The target is an HPr domain-containing protein from Alphaproteobacteria.

Target sequence: MPKAYLKIDNQRGLHALATAKFVKIASNYDIEVTVSKDGQTVSGISIMGLLMLAAMPGDKIVLETTGTQAIEGLNALSDLIKKKFEEL

Starting nanobody, numbered sequentially along the chain: EVQLVESGGGLVQPGGSLTLSCAASGFTFSLYPMAWYRQAPGKKRELVAGIGSDGSTYYMDSVKGRFTISRDNAKNSVYLQMNSLRAEDTAVYYCAALDVARGAFPYWGQGTLVTVSS

The two are predicted to dock like this:
Amino acid sequence: MPKAYLKIDNQRGLHALATAKFVKIASNYDIEVTVSKDGQTVSGISIMGLLMLAAMPGDKIVLETTGTQAIEGLNALSDLIKKKFEEL
Amino acid sequence: EVQLVESGGGLVQPGGSLTLSCAASGFTFSLYPMAWYRQAPGKKRELVAGIGSDGSTYYMDSVKGRFTISRDNAKNSVYLQMNSLRAEDTAVYYCAALDVARGAFPYWGQGTLVTVSS
């Protein structure tokens, strides 16, 4: 199961709009995804779970994907995070 | 001034129950998702449960089936019913309000201590 180790660097962290972008991209792939912070793991398709992580700028997270498009989905979600959730 | 005040903590035997309460003031409570966090000695603060402004709930696996989060918007309060308590549930429990626009918990209470011991 592929994993990506990432840092949240966008100004507002994992807020409602960033979470919505994450879930929308995940829905484009045949995957299951989890997001972990500080040893706590939530579903990457649960908006409430993602918000409750309250990942702030500087926080480290781990993405893990499974499914037929696990690598493609992981890359797309990693790109979103590296592009700071496309915030201006 | 925003305040979150937790109460209901105490000493309880394993298998026992406690209800925690959090009274909120100084903001429009009904618009904020709320959460309970806990911090055991020597450990990082961890999420326990959350409840959305719409009443939807989220539980970490370690407490699912044992703990129930609820809210009463008329009383500006959030509750955590803790059943089947275990020694590993010993911690200071914190109430927090989530700012969904910031993705952060800017408001925290002072905490209430729960000790589960024989």
């Amino acid at each position: 199961m592929p994993k990506a180790y990432l840092k949240i660097d966008n100004q507002r962290g994992l807020h409602a709009l960033a979470t919505a972008k994450f879930v929308k991209i995940a829905s484009n792939y045949d995957i299951e995804v989890t997001v972990s912070k500080d040893g706590q793991t939530v579903s990457g398709i649960s908006i409430m779970g993602l918000l409750m992580l309250a990942a702030m700028p500087g926080d480290k997270i781990v993405l893990e994907t499974t499914g037929t498009q696990a690598i493609e989905g992981l890359n797309a979600l990693s790109d979103l995070i590296k592009k700071k959730f496309e915030e201006l | 001034e925003v305040q979150l005040v937790e109460s209901g903590g105490g000493l309880v035997q394993p298998g026992g129950s406690l209800t925690l309460s959090c009274a909120a003031s100084g903001f429009t409570f009904s618009l904020y998702p709320m959460a309970w966090y806990r911090q055991a000695p020597g450990k990082k603060r961890e999420l326990v449960a959350g409840i959305g402004s719409d009443g939807s709930t989220y539980y970490m696996d370690s407490v699912k089936g044992r703990f129930t989060i609820s809210r009463d918007n008329a009383k500006n309060s959030v509750y955590l019913q803790m059943n089947s308590l275990r020694a590993e549930d010993t911690a200071v429990y914190y109430c927090a309000a989530l700012d969904v626009a910031r993705g952060a918990f800017p408001y925290w209470g002072q905490g209430t201590l729960v000790t589960v011991s024989s």

All structures and binding changes here are computed, not measured, and reflect how a structure prediction model judges each variant's interface.

The first candidate, Y58L with G103D, is predicted to bind the target better than the starting nanobody. In CDR2, Y58 lies against the target's V42, M48 and G49, whereas the smaller leucine only grazes M48, G49 and M52. In CDR3, G103 brushes the target loops around R12 and A54, and aspartate finds no lasting partner. The binder's M60 also leaves target Q40, and its V100 loses both packing and a backbone hydrogen bond with target A16. These losses do not explain the gain, and neither swap can be credited alone. Both are carried forward.

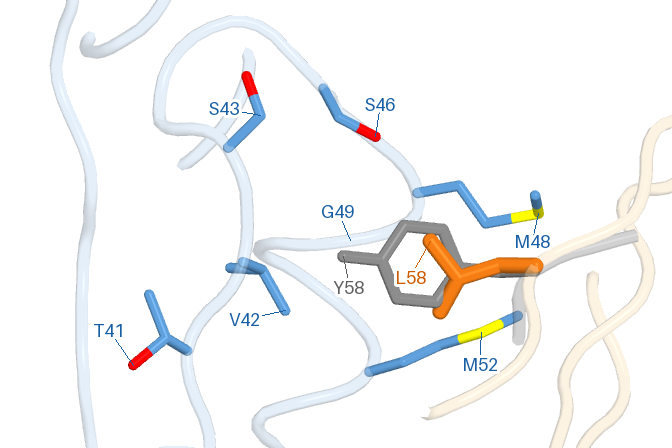
Y58L near target V42, M48, G49 and M52, with the old side chain in gray, the new one in orange and target residues in blue. Only one of the repeated predictions is pictured each time, with dashes for its possible hydrogen bonds; the text counts only contacts that most of the models share.

Combining P33W with D99M renders the binder far less potent in the prediction than the best design so far. P33 in CDR1 lightly touches target L51 and M52, as D99 in CDR3 does A16 and L51. With both enlarged, the model cannot place the binder reliably. The extra bulk may not fit, though either swap could be responsible.

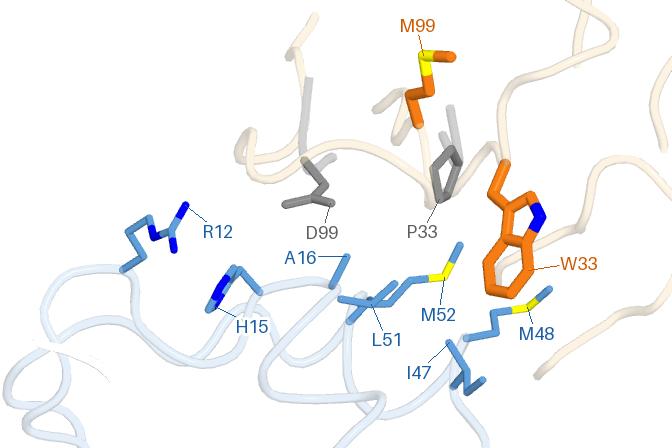
P33W and D99M with target A16, M48, L51 and M52.

P106W makes predicted binding much weaker. P106 in CDR3 rests on target A54, and the tryptophan variant has no dependable bound arrangement. Proline is compact and restricts the backbone, so replacing it with a large aromatic ring may both crowd this spot and change the shape of the loop.

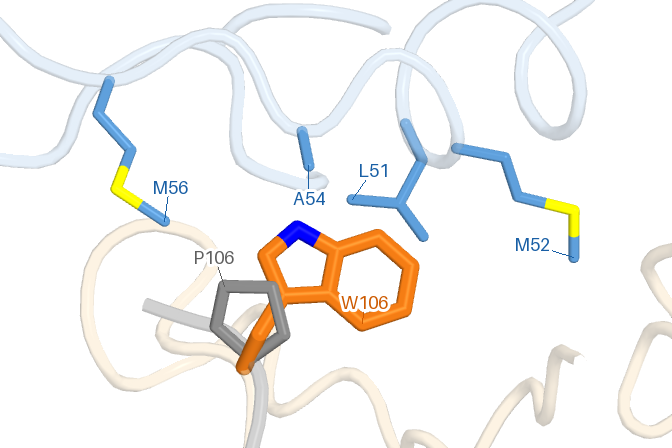
P106W, laid onto the earlier design's pose, beside target L51, M52, A54 and M56.

G52P is a large loss for modelled binding. G52 in CDR2 only skims target M48, while proline presses against M48 and M52. The binder's P33 also gains contact with M48, but its A35 comes away from target M52. Glycine allows backbone shapes that proline cannot adopt, so the new packing may come at the price of a distorted CDR2.

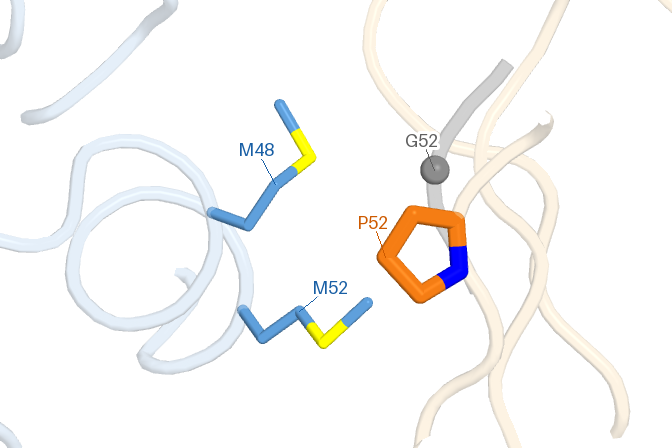
G52P next to target M48 and M52.

From the prediction, it seems that the candidate with D99I and F105I binds far less strongly than the best design so far. D99 has a light hold on target A16 and L51, which isoleucine does not sustain. At binder position 105, phenylalanine and isoleucine both lie against target M56. Losing the acid, the aromatic ring or both could account for the drop.

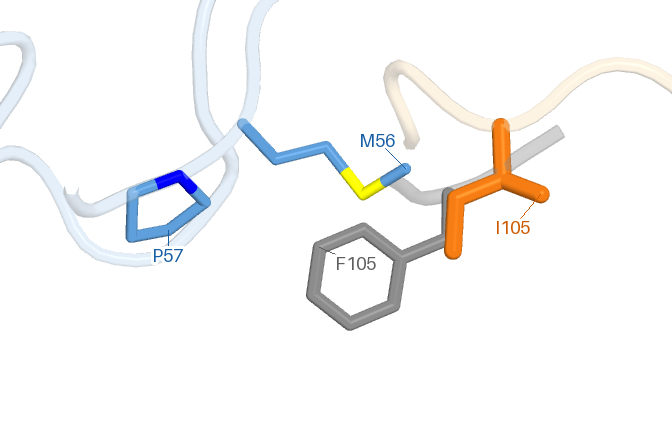
F105I beside target M56 and P57.

The F105Y variant is expected to bind the target better. Tyrosine keeps the contact that phenylalanine makes with target M56 and also reaches P57. Elsewhere in CDR3, D99 settles against target L51 and A104 against target L14. The added hydroxyl lengthens the side chain while preserving its flat ring, which may help seat the whole loop. F105Y joins Y58L and G103D in the best design so far.

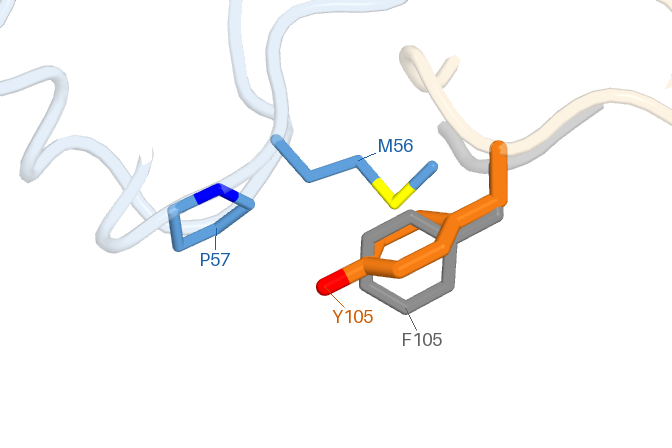
F105Y beside target M56 and P57.

Together, S56D and P106W render the binder much less potent at binding in the model. Beforehand, S56 in CDR2 just reaches target M48 and P106 sits on target A54; afterwards, no trustworthy complex emerges. P106W does similar damage by itself in the earlier candidate, so it is the likelier cause, and little can be learned about S56D.

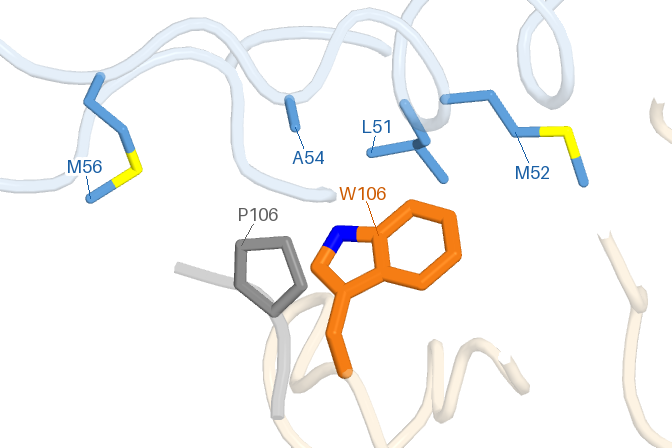
P106W near target L51, M52, A54 and M56.

Pairing L58I with Y105F makes computed binding far weaker. Isoleucine nestles against target M48 and M52, where leucine only grazes M48 and G49. The return to phenylalanine keeps target M56 but gives up P57. Undoing a favorable swap probably explains part of the loss, and the closer packing at binder position 58 does not make up for it.

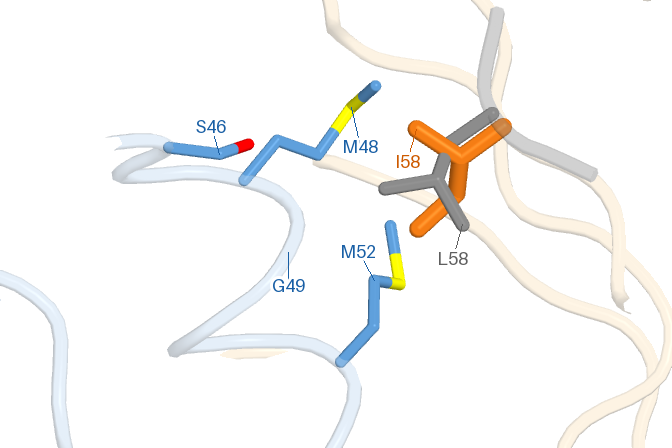
L58I with target S46, M48, G49 and M52.

D99W is predicted to be a major loss for binding. D99 now lies against both target A16 and L51, and tryptophan retains only L51. The binder's L98 loses its own contact with L51, while its A104 loses a backbone-to-backbone hydrogen bond with target R12 and its packing against G13. The large ring appears to displace other parts of CDR3.

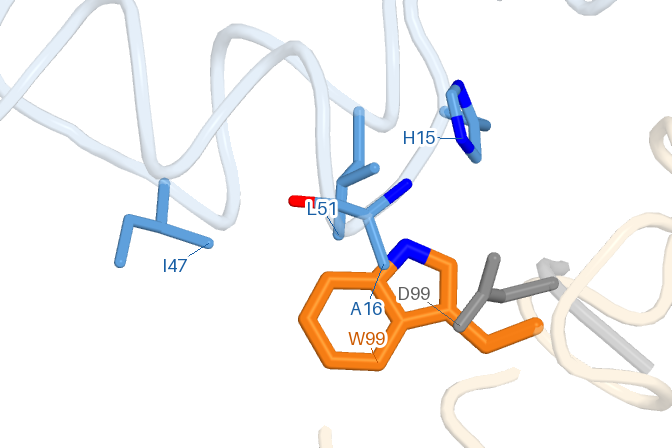
D99W among target H15, A16, I47 and L51.

In the model, the L58V candidate seems to bind much less strongly than the best design so far. Valine sits against target M48, replacing leucine's glancing contacts with M48 and G49. The binder's P33 picks up target L51, but its Y105 slips off target P57. A shorter side chain that branches next to the backbone may tilt the binder at the expense of CDR3.

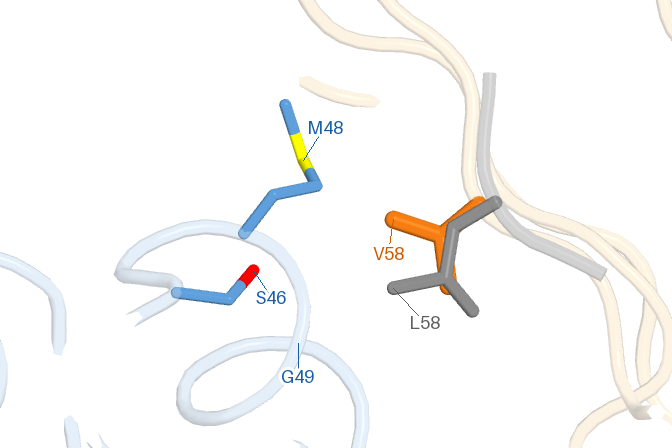
L58V with target S46, M48 and G49.

The candidate carrying G50A and D99A is predicted to bind far worse. G50 in CDR2 makes faint contact with target M52, and D99 leans on target A16 and L51. With alanine at both, the binder's placement becomes uncertain. An added methyl group could crowd M52, or trimming D99 could remove useful contact, but there is no reliable structure to tell these apart.

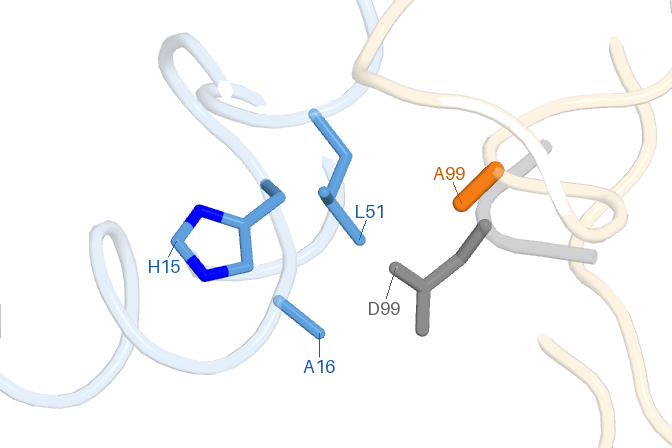
D99A near target H15, A16 and L51.

Y105K with P106F renders the modelled binder far less potent. Lysine has no stable partner in place of tyrosine's contacts with target M56 and P57, while phenylalanine stays on target A54 as proline does. The binder's D99 also parts from target L51, and its A104 loses the hydrogen bond to target R12 and the contact with G13. Either swap might unseat the loop.

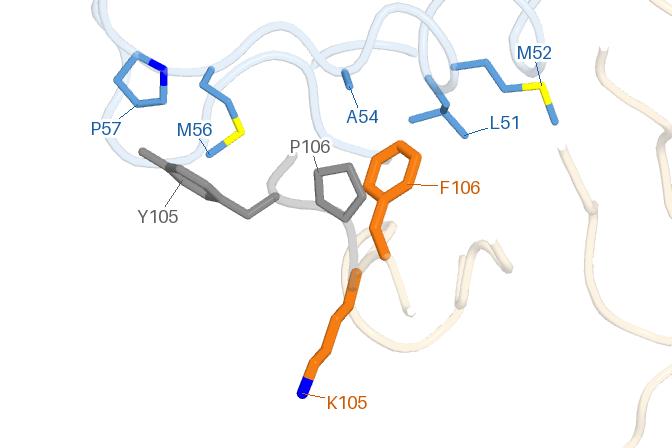
Y105K and P106F beside target L51, M52, A54, M56 and P57.

S56K plus A104T makes predicted binding much weaker. Like serine, lysine hardly reaches target M48. A104 bonds backbone to backbone with target R12 and fits against G13 and L14; threonine still hydrogen-bonds to the R12 backbone but rests on R12 and H15 instead. The binder's D103 loses the packing it has with R12 in the best design so far, and Y105 leaves target P57. These shifts suggest that threonine fits poorly, although its effect is not isolated.

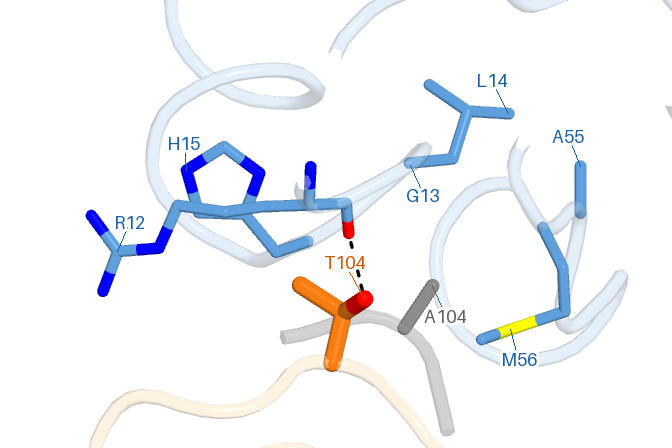
A104T against target R12, G13, L14 and H15.

The pairing of A104V and Y105K is a large computed loss for binding. Valine touches target R12, G13, H15 and M56, but lacks alanine's backbone hydrogen bond to R12 and its contact with L14. Lysine keeps target M56 without P57, and the binder's D103 comes off R12. The lost bond and the lost ring are both plausible causes.

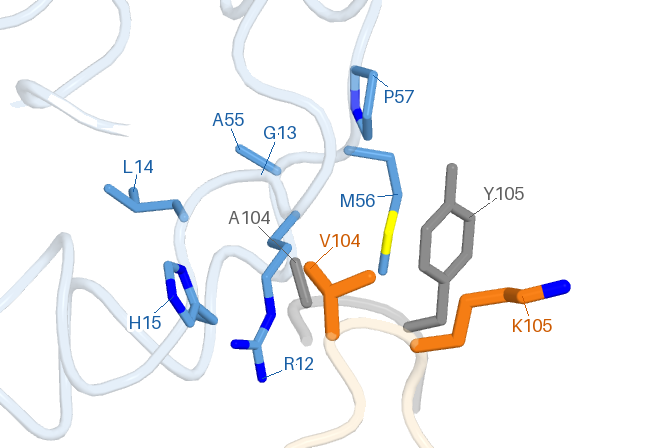
A104V and Y105K with target R12, G13, H15, M56 and P57.

The prediction suggests that the P106Y variant binds far less strongly than the best design so far. Tyrosine preserves proline's contact with target A54 and adds a hydrogen bond to the backbone of target L51. However, the binder's D99 loses L51, and its A104 loses the bond to target R12 and the packing against G13. The new bond apparently cannot repay the disturbance to the rest of CDR3.

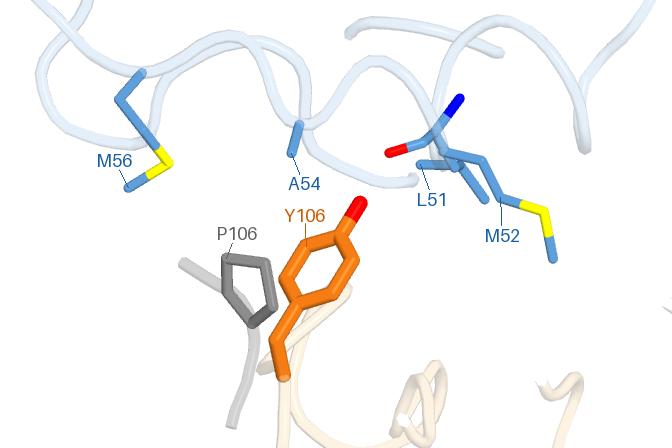
P106Y beside target L51, M52, A54 and M56.

The candidate with L58P and P106A is expected to bind much worse. L58 skims target M48 and G49, and P106 rests on target A54, but after the swaps the model finds no convincing way to position the binder. Adding one proline and removing another could alter the backbone at either site.

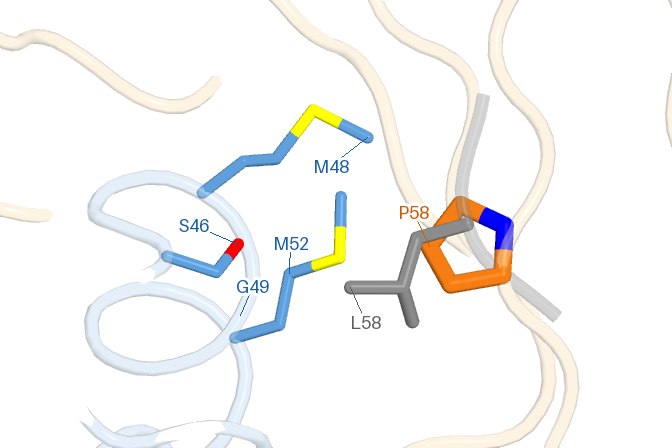
L58P with target S46, M48, G49 and M52.

The best design overall carries Y58L, G103D and F105Y. It is predicted to bind far better than the starting nanobody, with moderate confidence in the modelled interface.

Final sequence: EVQLVESGGGLVQPGGSLTLSCAASGFTFSLYPMAWYRQAPGKKRELVAGIGSDGSTLYMDSVKGRFTISRDNAKNSVYLQMNSLRAEDTAVYYCAALDVARDAYPYWGQGTLVTVSS

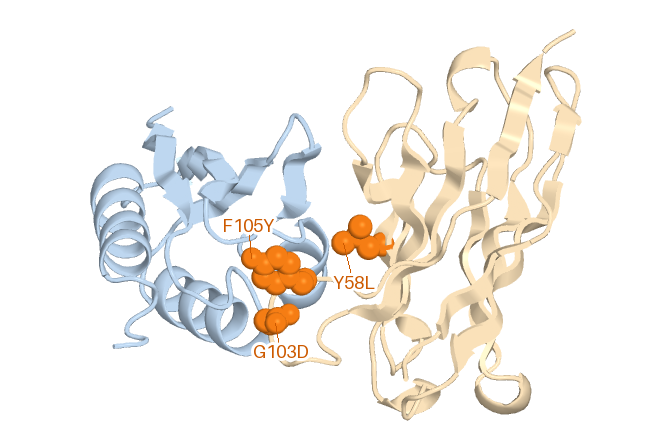
The whole final complex, with the target in pale blue, the binder in pale orange and the side chains of Y58L, G103D and F105Y as orange spheres.

The predictions favor a binder that surrounds the target's helical M52 with nonpolar side chains, here A35, L47 and L98, with L98 also covering target L51. The framework adds polar anchors: Y37 hydrogen-bonds to the backbone of target M52, the L47 backbone bonds to target Q40, and K44 forms a salt bridge with target D38.

In CDR3, the clearest preference is for tyrosine at 105, spanning target M56 and P57. The favored loop also has proline at 106 on target A54, aspartate at 99 on A16 and L51, and a small alanine at 104 that fits against G13 and L14 while bonding to the R12 backbone. Aspartate at 103, beside target R12, and leucine at 58 in CDR2 are favored as a pair, and leucine does much better than valine there.

The predictions argue against bulky aromatics at binder positions 99 and 106, and against proline at 52. Branched residues at 104 and nonaromatic ones at 105 also fare poorly, though only paired swaps support this. An extra local contact is a poor guide when it comes with the loss of established contacts elsewhere, especially along CDR3.